# Fitting a minibinder to the helices of a metal-sensitive repressor

A protein surface that mixes oily and charged side chains poses an awkward problem: a binder has to cover the nonpolar parts without cutting the charges off from water or a suitable partner. The helical site on this target, a metal-sensitive transcriptional repressor, is such a surface, with leucine, isoleucine and valine lying among glutamate, arginine and lysine.

Target sequence: MHGYDENKDAYLKRLRRVEGQVRGIERMVEDDSYCIDVLTQISAATRALQGVALALLEDHLRHCVADAISHRGADAEEKLQEATEAIKRLVKS

Starting minibinder, 67 residues: SREEVARALAEHEEAFGAVEADPDDPEKNRRLARAVGRVHDAYIRAGDYEGNLRFILSVADRLQELQ

Modelled complex:
Amino acid sequence: MHGYDENKDAYLKRLRRVEGQVRGIERMVEDDSYCIDVLTQISAATRALQGVALALLEDHLRHCVADAISHRGADAEEKLQEATEAIKRLVKS
Amino acid sequence: SREEVARALAEHEEAFGAVEADPDDPEKNRRLARAVGRVHDAYIRAGDYEGNLRFILSVADRLQELQ
Repeated sequence: MHGYDENKDAYLKRLRRVEGQVRGIERMVEDDSYCIDVLTQISAATRALQGVALALLEDHLRHCVADAISHRGADAEEKLQEATEAIKRLVKS
Repeated sequence: SREEVARALAEHEEAFGAVEADPDDPEKNRRLARAVGRVHDAYIRAGDYEGNLRFILSVADRLQELQ
């Protein structure tokens, strides 16, 4: 079971919005838009995806990792390590 | 130990504050990532999994606020 199942429709809607942003960027390049304007739109799409990634991780933490901790199983430490590595990747590289 | 966790948390707060002041600085962001790892390690050594989870959730919330 994935930790984001309860909000799936909301995440799909956000991802579809980003998909539209990317298609808009494609059209800007096809239409020879000014390079800096294209870069600005790429930055906006990147920020939107990062927001979705952080929200998905937060749902995962609240549901899947919390459950592992409650059972005190061997996988609680593993799940916490996975989550920590995911957070470290989401810190701006 | 509790002292180790407290020290790691203090170092994390300093690193996070530096990123808040200058979000695009690569070295400050690398320092924050290392501090996150150190807090995690301190909580694991203390056996405090609930504290570890609360910390990671707090980092996720604060990173979203920087967006």

All structures and effects described here came from computed predictions of the complex, and none was measured.

In the starting model, the binder's second helix lay along the target from E77 to V91. Its third helix covered part of that stretch and also target residues from L54 to I69. Each step made one or two replacements in the parent, meaning the best design so far, and was ranked against it. Replacements were carried forward only where stated.

1. I56→L, in the binder's third helix, greatly increased predicted affinity. Isoleucine had rested against target L61, A83 and I87; leucine kept L61 and I87 and met T84 in place of A83, while binder V59 lost its contact with target I87. The two side chains are equal in size but branch differently, so the gain may reflect a better fit or leucine's greater preference for helices. This variant became the parent.

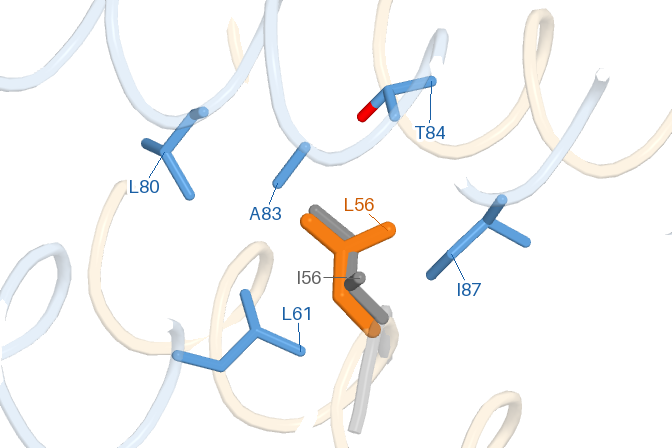
I56→L, with the old side chain in gray, the new one in orange, and target L61, L80, A83, T84 and I87 in blue. These views use one predicted model apiece and draw its polar contacts as dashes; some don't hold up in repeat predictions, and the text doesn't count them.

2. N29→V, in the second helix, was predicted to be neutral. Asparagine had only grazed target V91 and K92, whereas valine settled against both. Extra nonpolar contact at this end of the interface apparently added little, and the parent kept N29.

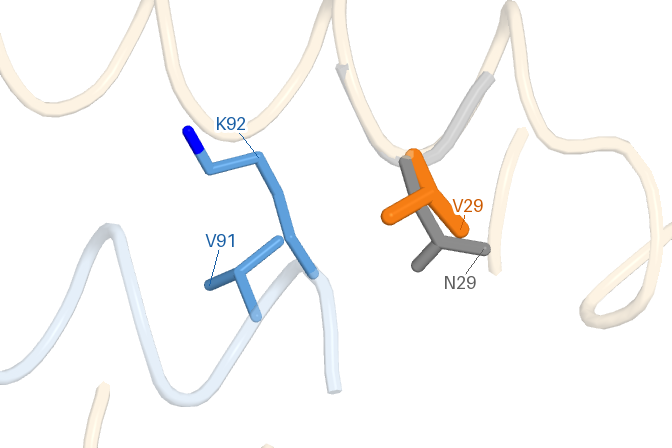
N29→V beside target V91 and K92.

3. Y49→G, early in the third helix, made predicted binding much weaker. Tyrosine had covered target I69, A76 and L80 and hydrogen-bonded to E77. Glycine merely brushed target E58, and binder H40 lost its hydrogen bond to target Q81. Removing the ring probably cost an anchor, although glycine may also have loosened the helix.

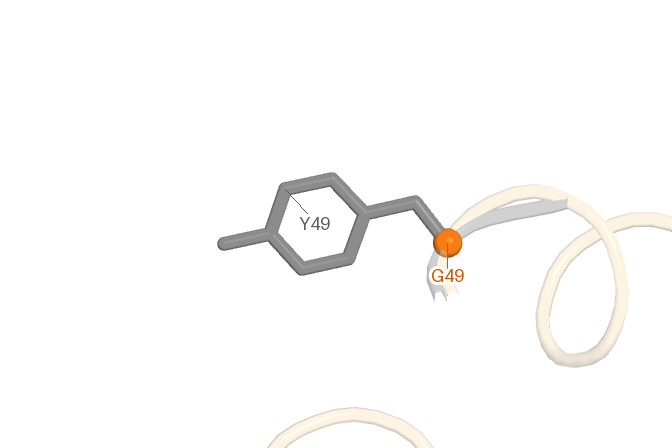
Y49→G, with the parent binder superimposed on the variant's pose.

4. L53→K with Q64→H, both in the third helix, was strongly disfavored by the calculation. L53 had nestled among target L61, V65, A66 and I69, while Q64 touched target L54 and hydrogen-bonded to E58. The variant could not be placed reliably. A charge in that oily cluster is a plausible cause, but the replacements were not tested separately.

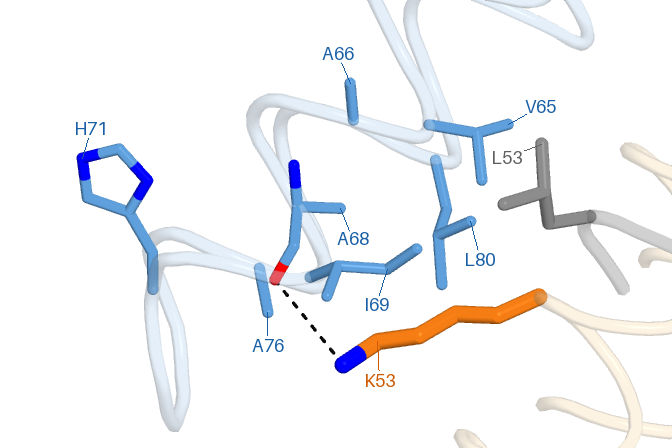
L53→K among target residues including V65, A66, I69 and L80.

5. Combining V36→A in the second helix with N52→I in the third sharply decreased predicted affinity. Valine had leaned on target K88, and alanine found no lasting partner. Isoleucine touched target L80, as asparagine had. New contacts from binder Y49 to target E77 and binder V59 to target I87 did not compensate, and the contacts alone do not explain so large a loss.

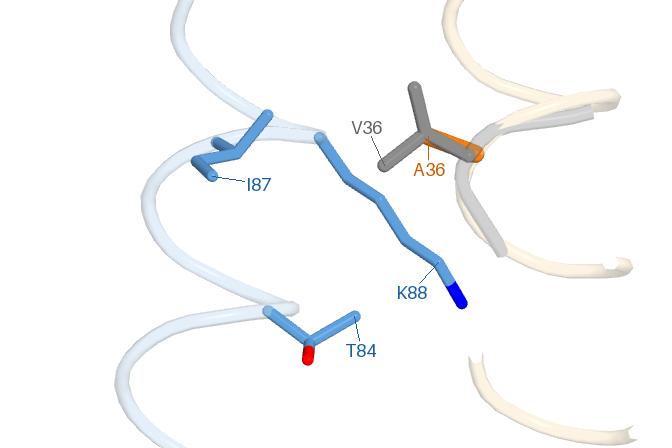
V36→A near target T84, I87 and K88.

6. L56→P and D61→G, in the third helix, were together predicted to be highly deleterious. L56 had fitted against target L61, T84 and I87, and D61 had sat near the like charge of target E58. No dependable binding arrangement emerged. Proline interrupts backbone hydrogen bonding and glycine adds flexibility, so the helix itself may have suffered.

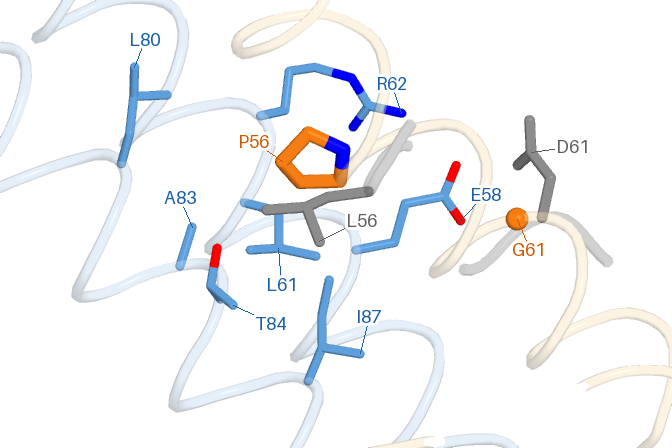
L56→P and D61→G with target residues including E58, L61, R62, T84 and I87.

7. With A33→G in the second helix and E50→I in the third, predicted binding was far weaker. In the parent, A33 lay against target K88, V91 and K92, while E50 just reached target I69. The variant's position was uncertain. Glycine may have removed close packing and destabilized its helix, though the isoleucine could also have contributed.

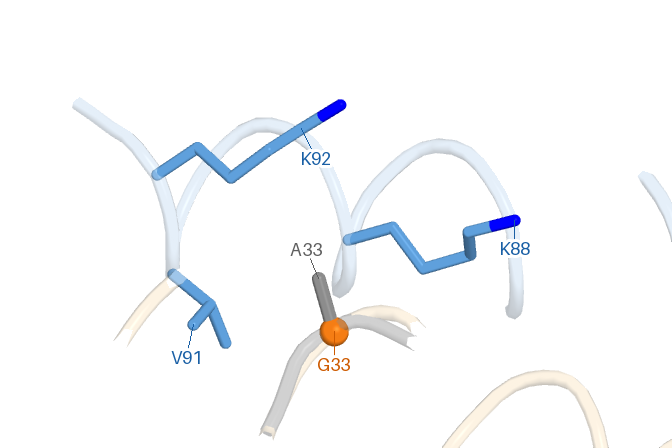
A33→G, overlaid on the parent's pose, with target K88, V91 and K92.

8. A33→L plus H40→N, both in the second helix, decreased predicted affinity. Despite its size, leucine retained only K88 of alanine's target partners. Asparagine preserved histidine's hydrogen bonds to target Q81 and T84 but gave up packing against L80 and Q81. Either replacement could be responsible; keeping the hydrogen bonds was not enough.

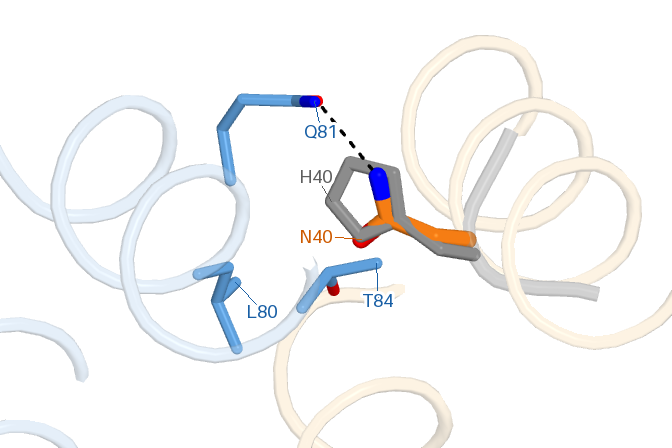
H40→N facing target L80, Q81 and T84.

9. The calculation disfavored L32→I in the second helix paired with L63→F in the third. Isoleucine maintained the contact with target V91, and phenylalanine added target L90 to leucine's partners, L54 and V91. However, binder Q64 lost its hydrogen bond to target E58. The bulkier ring may have disturbed its neighbor, though its effect was not isolated.

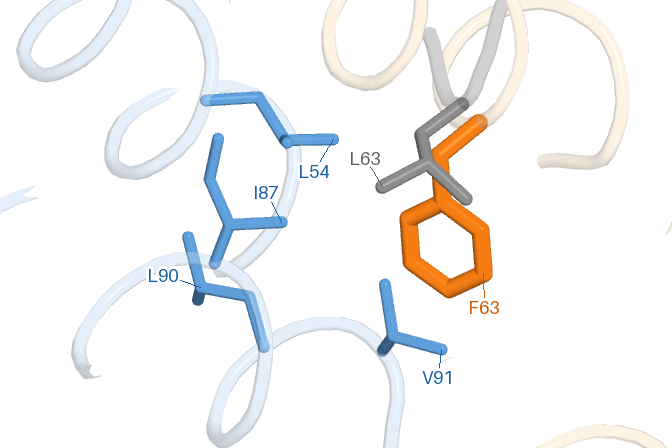
L63→F with target L54, I87, L90 and V91.

10. Q67→W, at the binder's tail, weakened predicted binding. Glutamine had skimmed target R47, Q50, G51 and L54, whereas tryptophan pressed against Q50, L54, L90 and V91. This fuller contact does not account for the result, and it shows that covering more nonpolar surface need not improve a prediction.

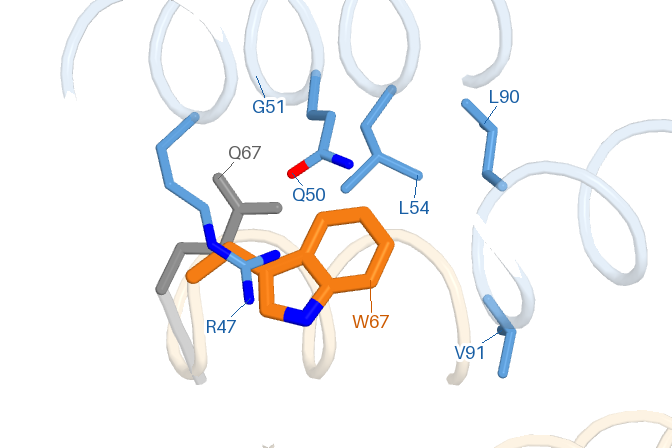
Q67→W with target R47, Q50, G51, L54, L90 and V91.

11. E50→D, in the third helix, left predicted affinity essentially unchanged. Both acids made only glancing contact with target I69. Shortening a peripheral side chain while preserving its charge presumably changed little for the target, and E50 stayed.

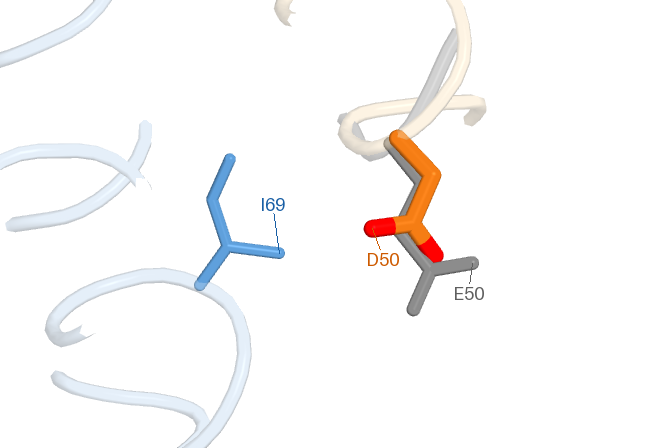
E50→D next to target I69.

12. H40→A, in the second helix, was neither favored nor disfavored by the calculation. Histidine had contacted target L80, Q81 and T84, hydrogen-bonding to Q81 and T84. Alanine touched only T84, while binder I44 gained contact with target Q81. The hydrogen bonds therefore seemed dispensable, perhaps because water could replace them or the new packing compensated. The parent retained H40.

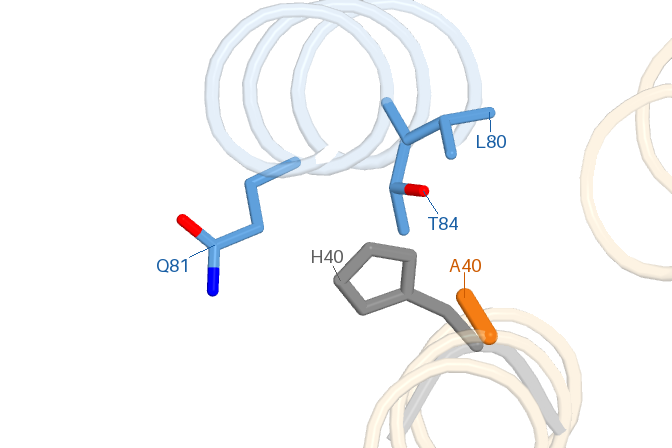
H40→A opposite target L80, Q81 and T84.

13. H40→F, at the same position, caused a large decrease in predicted affinity. Where histidine had fitted against target L80, Q81 and T84, phenylalanine yielded no trustworthy complex. Since alanine was tolerated, lost hydrogen bonds are an unlikely explanation on their own. More probably, the larger nonpolar ring crowded this partly polar patch.

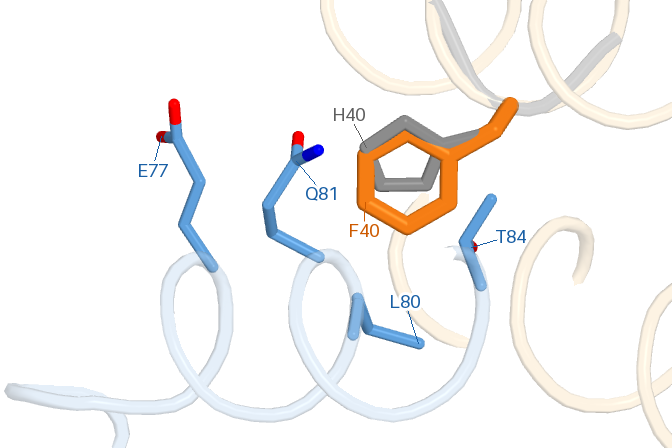
H40→F, overlaid on the parent's pose, with target E77, L80, Q81 and T84.

14. L57→E in the third helix and Q67→T at the tail gave much weaker predicted binding. L57 had lain across target L61 and R62, while Q67 made only light contacts, and the variant had no well-defined placement. Glutamate might in principle pair with target R62, but it would also bring charge to a nonpolar contact near target E58, a likely liability within this pair.

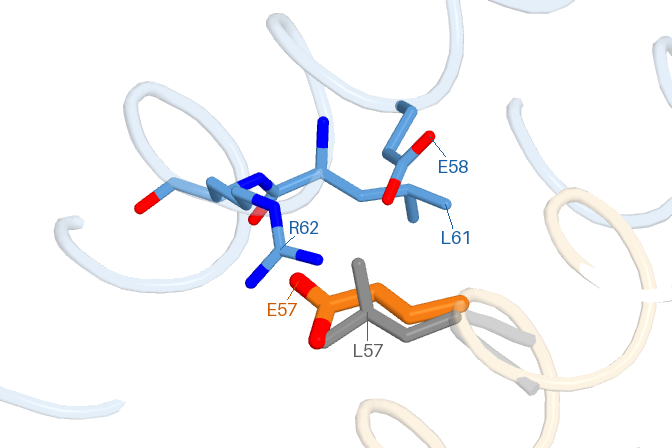
L57→E, overlaid on the parent's pose, with target E58, L61 and R62.

15. A60→V and D61→R, adjacent in the third helix, gave stronger predicted binding. Alanine had scarcely reached target L54, but valine engaged L54, L57, E58 and I87. Arginine exchanged aspartate's repulsion with target E58 for packing and a salt bridge, although it lay near the positive target R62. Binder V36 also lost contact with target K88. Better filling, better charge pairing or both may explain the gain, and both replacements joined L56 in the new parent.

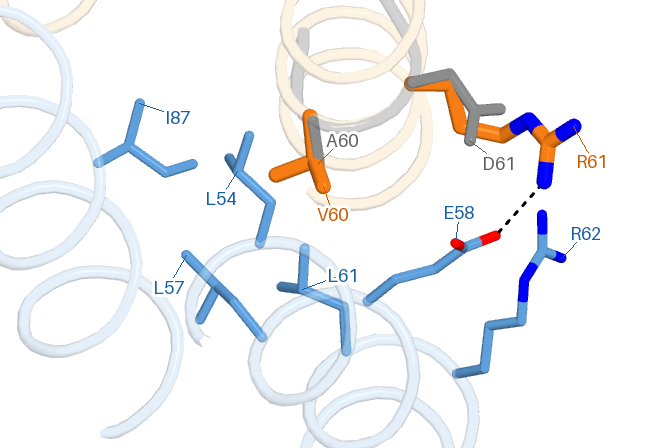
A60→V and D61→R with target L54, L57, E58, L61, R62 and I87.

16. L53→F in the third helix, together with Q67→I at the tail, was predicted to be severely deleterious. The binder adopted a different pose. Position 53 left target L61, V65, A66 and I69 for a patch including L54, L57, L90 and V91, while position 67 moved from target L54 to R72, A76, E77 and L80. Phenylalanine may have been too large for leucine's place, or the oilier tail may have encouraged the move.

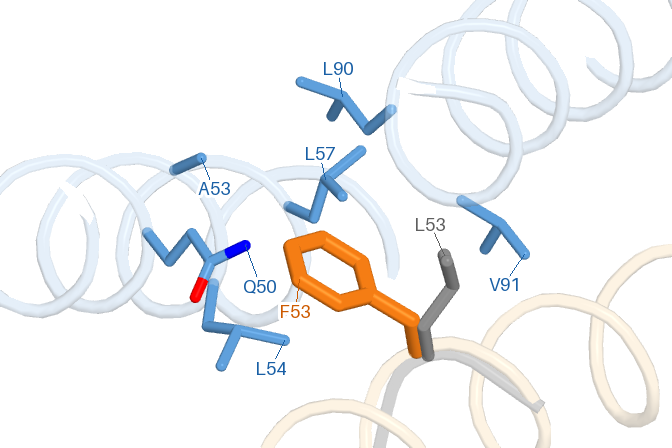
L53→F, with the parent superimposed on the variant's pose, beside target Q50, A53, L54, L57, L90 and V91.

17. After Q64→S, late in the third helix, predicted affinity decreased steeply. Glutamine had rested on target L54 and hydrogen-bonded to E58. Serine hardly met L54 and made no such bond, suggesting that polarity without sufficient reach was inadequate here.

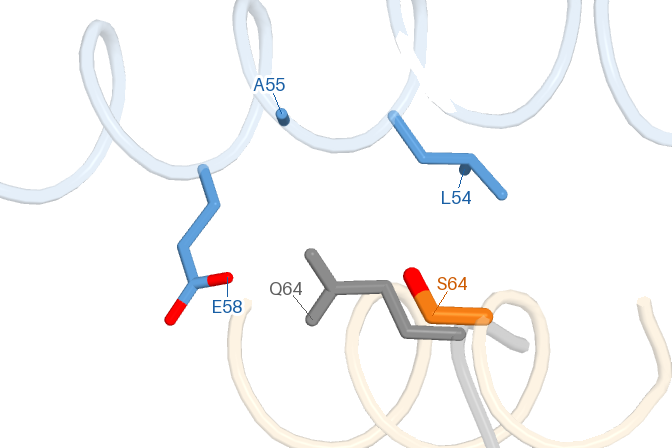
Q64→S near target L54, A55 and E58.

18. Q64→K made no appreciable difference to predicted binding. Lysine kept the packing against target L54 and formed a salt bridge with E58 in place of glutamine's hydrogen bond. Taken with serine, this suggests a need for a long side chain whose tip can pair with the acid, whether charged or not. Q64 remained in the parent.

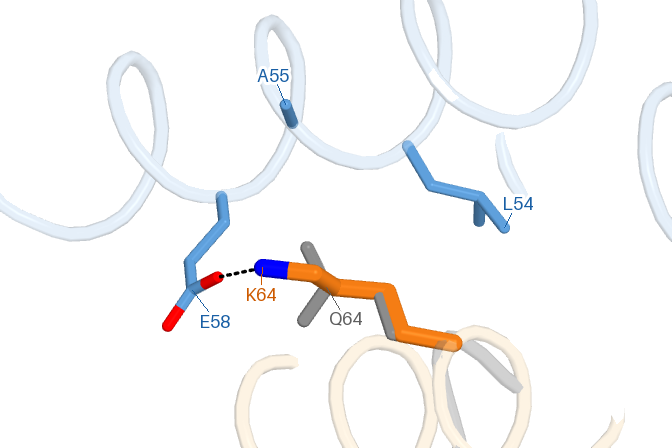
Q64→K near target L54, A55 and E58.

19. H40→Y with I44→Y, a turn apart in the second helix, was heavily disfavored by the calculation. H40 had met target L80, Q81 and T84, and I44 had touched target E77; the variant's contacts could not be assigned with confidence. Crowding at position 40 would agree with the phenylalanine result, but the tyrosine at 44 may share responsibility.

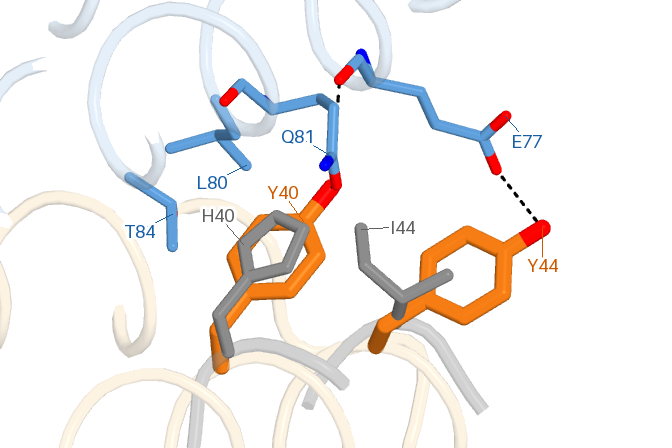
H40→Y and I44→Y with target E77, L80, Q81 and T84.

The best design of the series carried I56→L, A60→V and D61→R. Its interface was modelled with confidence, and its predicted binding was far stronger than that of the start.

Final sequence: SREEVARALAEHEEAFGAVEADPDDPEKNRRLARAVGRVHDAYIRAGDYEGNLRFLLSVVRRLQELQ

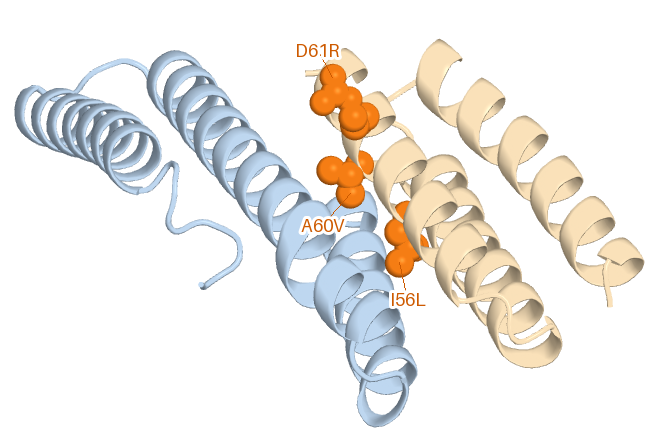
The final complex, with the target in pale blue, the binder in pale orange, and the side chains from I56→L, A60→V and D61→R as orange spheres.

For this target, the predictions favored a third helix that laid medium-sized aliphatic side chains along the nonpolar surface formed by target L54, L57, L61, V65, I69 and I87. Binder L56 had the clearest support, while the evidence for L53, L57, V60 and L63 came from paired replacements. At one end, binder Y49 supplied a ring for packing and a hydrogen bond to target E77. At the other, target E58 was best served by glutamine or lysine at binder position 64, and by arginine at 61 in combination with V60.

On the second helix, the predictions favored compact side chains, with alanine retained at position 33 and histidine or alanine at 40. They argued against a large aromatic ring at 40, tryptophan at 67, and cutting back 49 or 64. Less directly, the paired replacements warned against charges at 53 and 57, phenylalanine at 53 and 63, and glycine or proline within either contacting helix.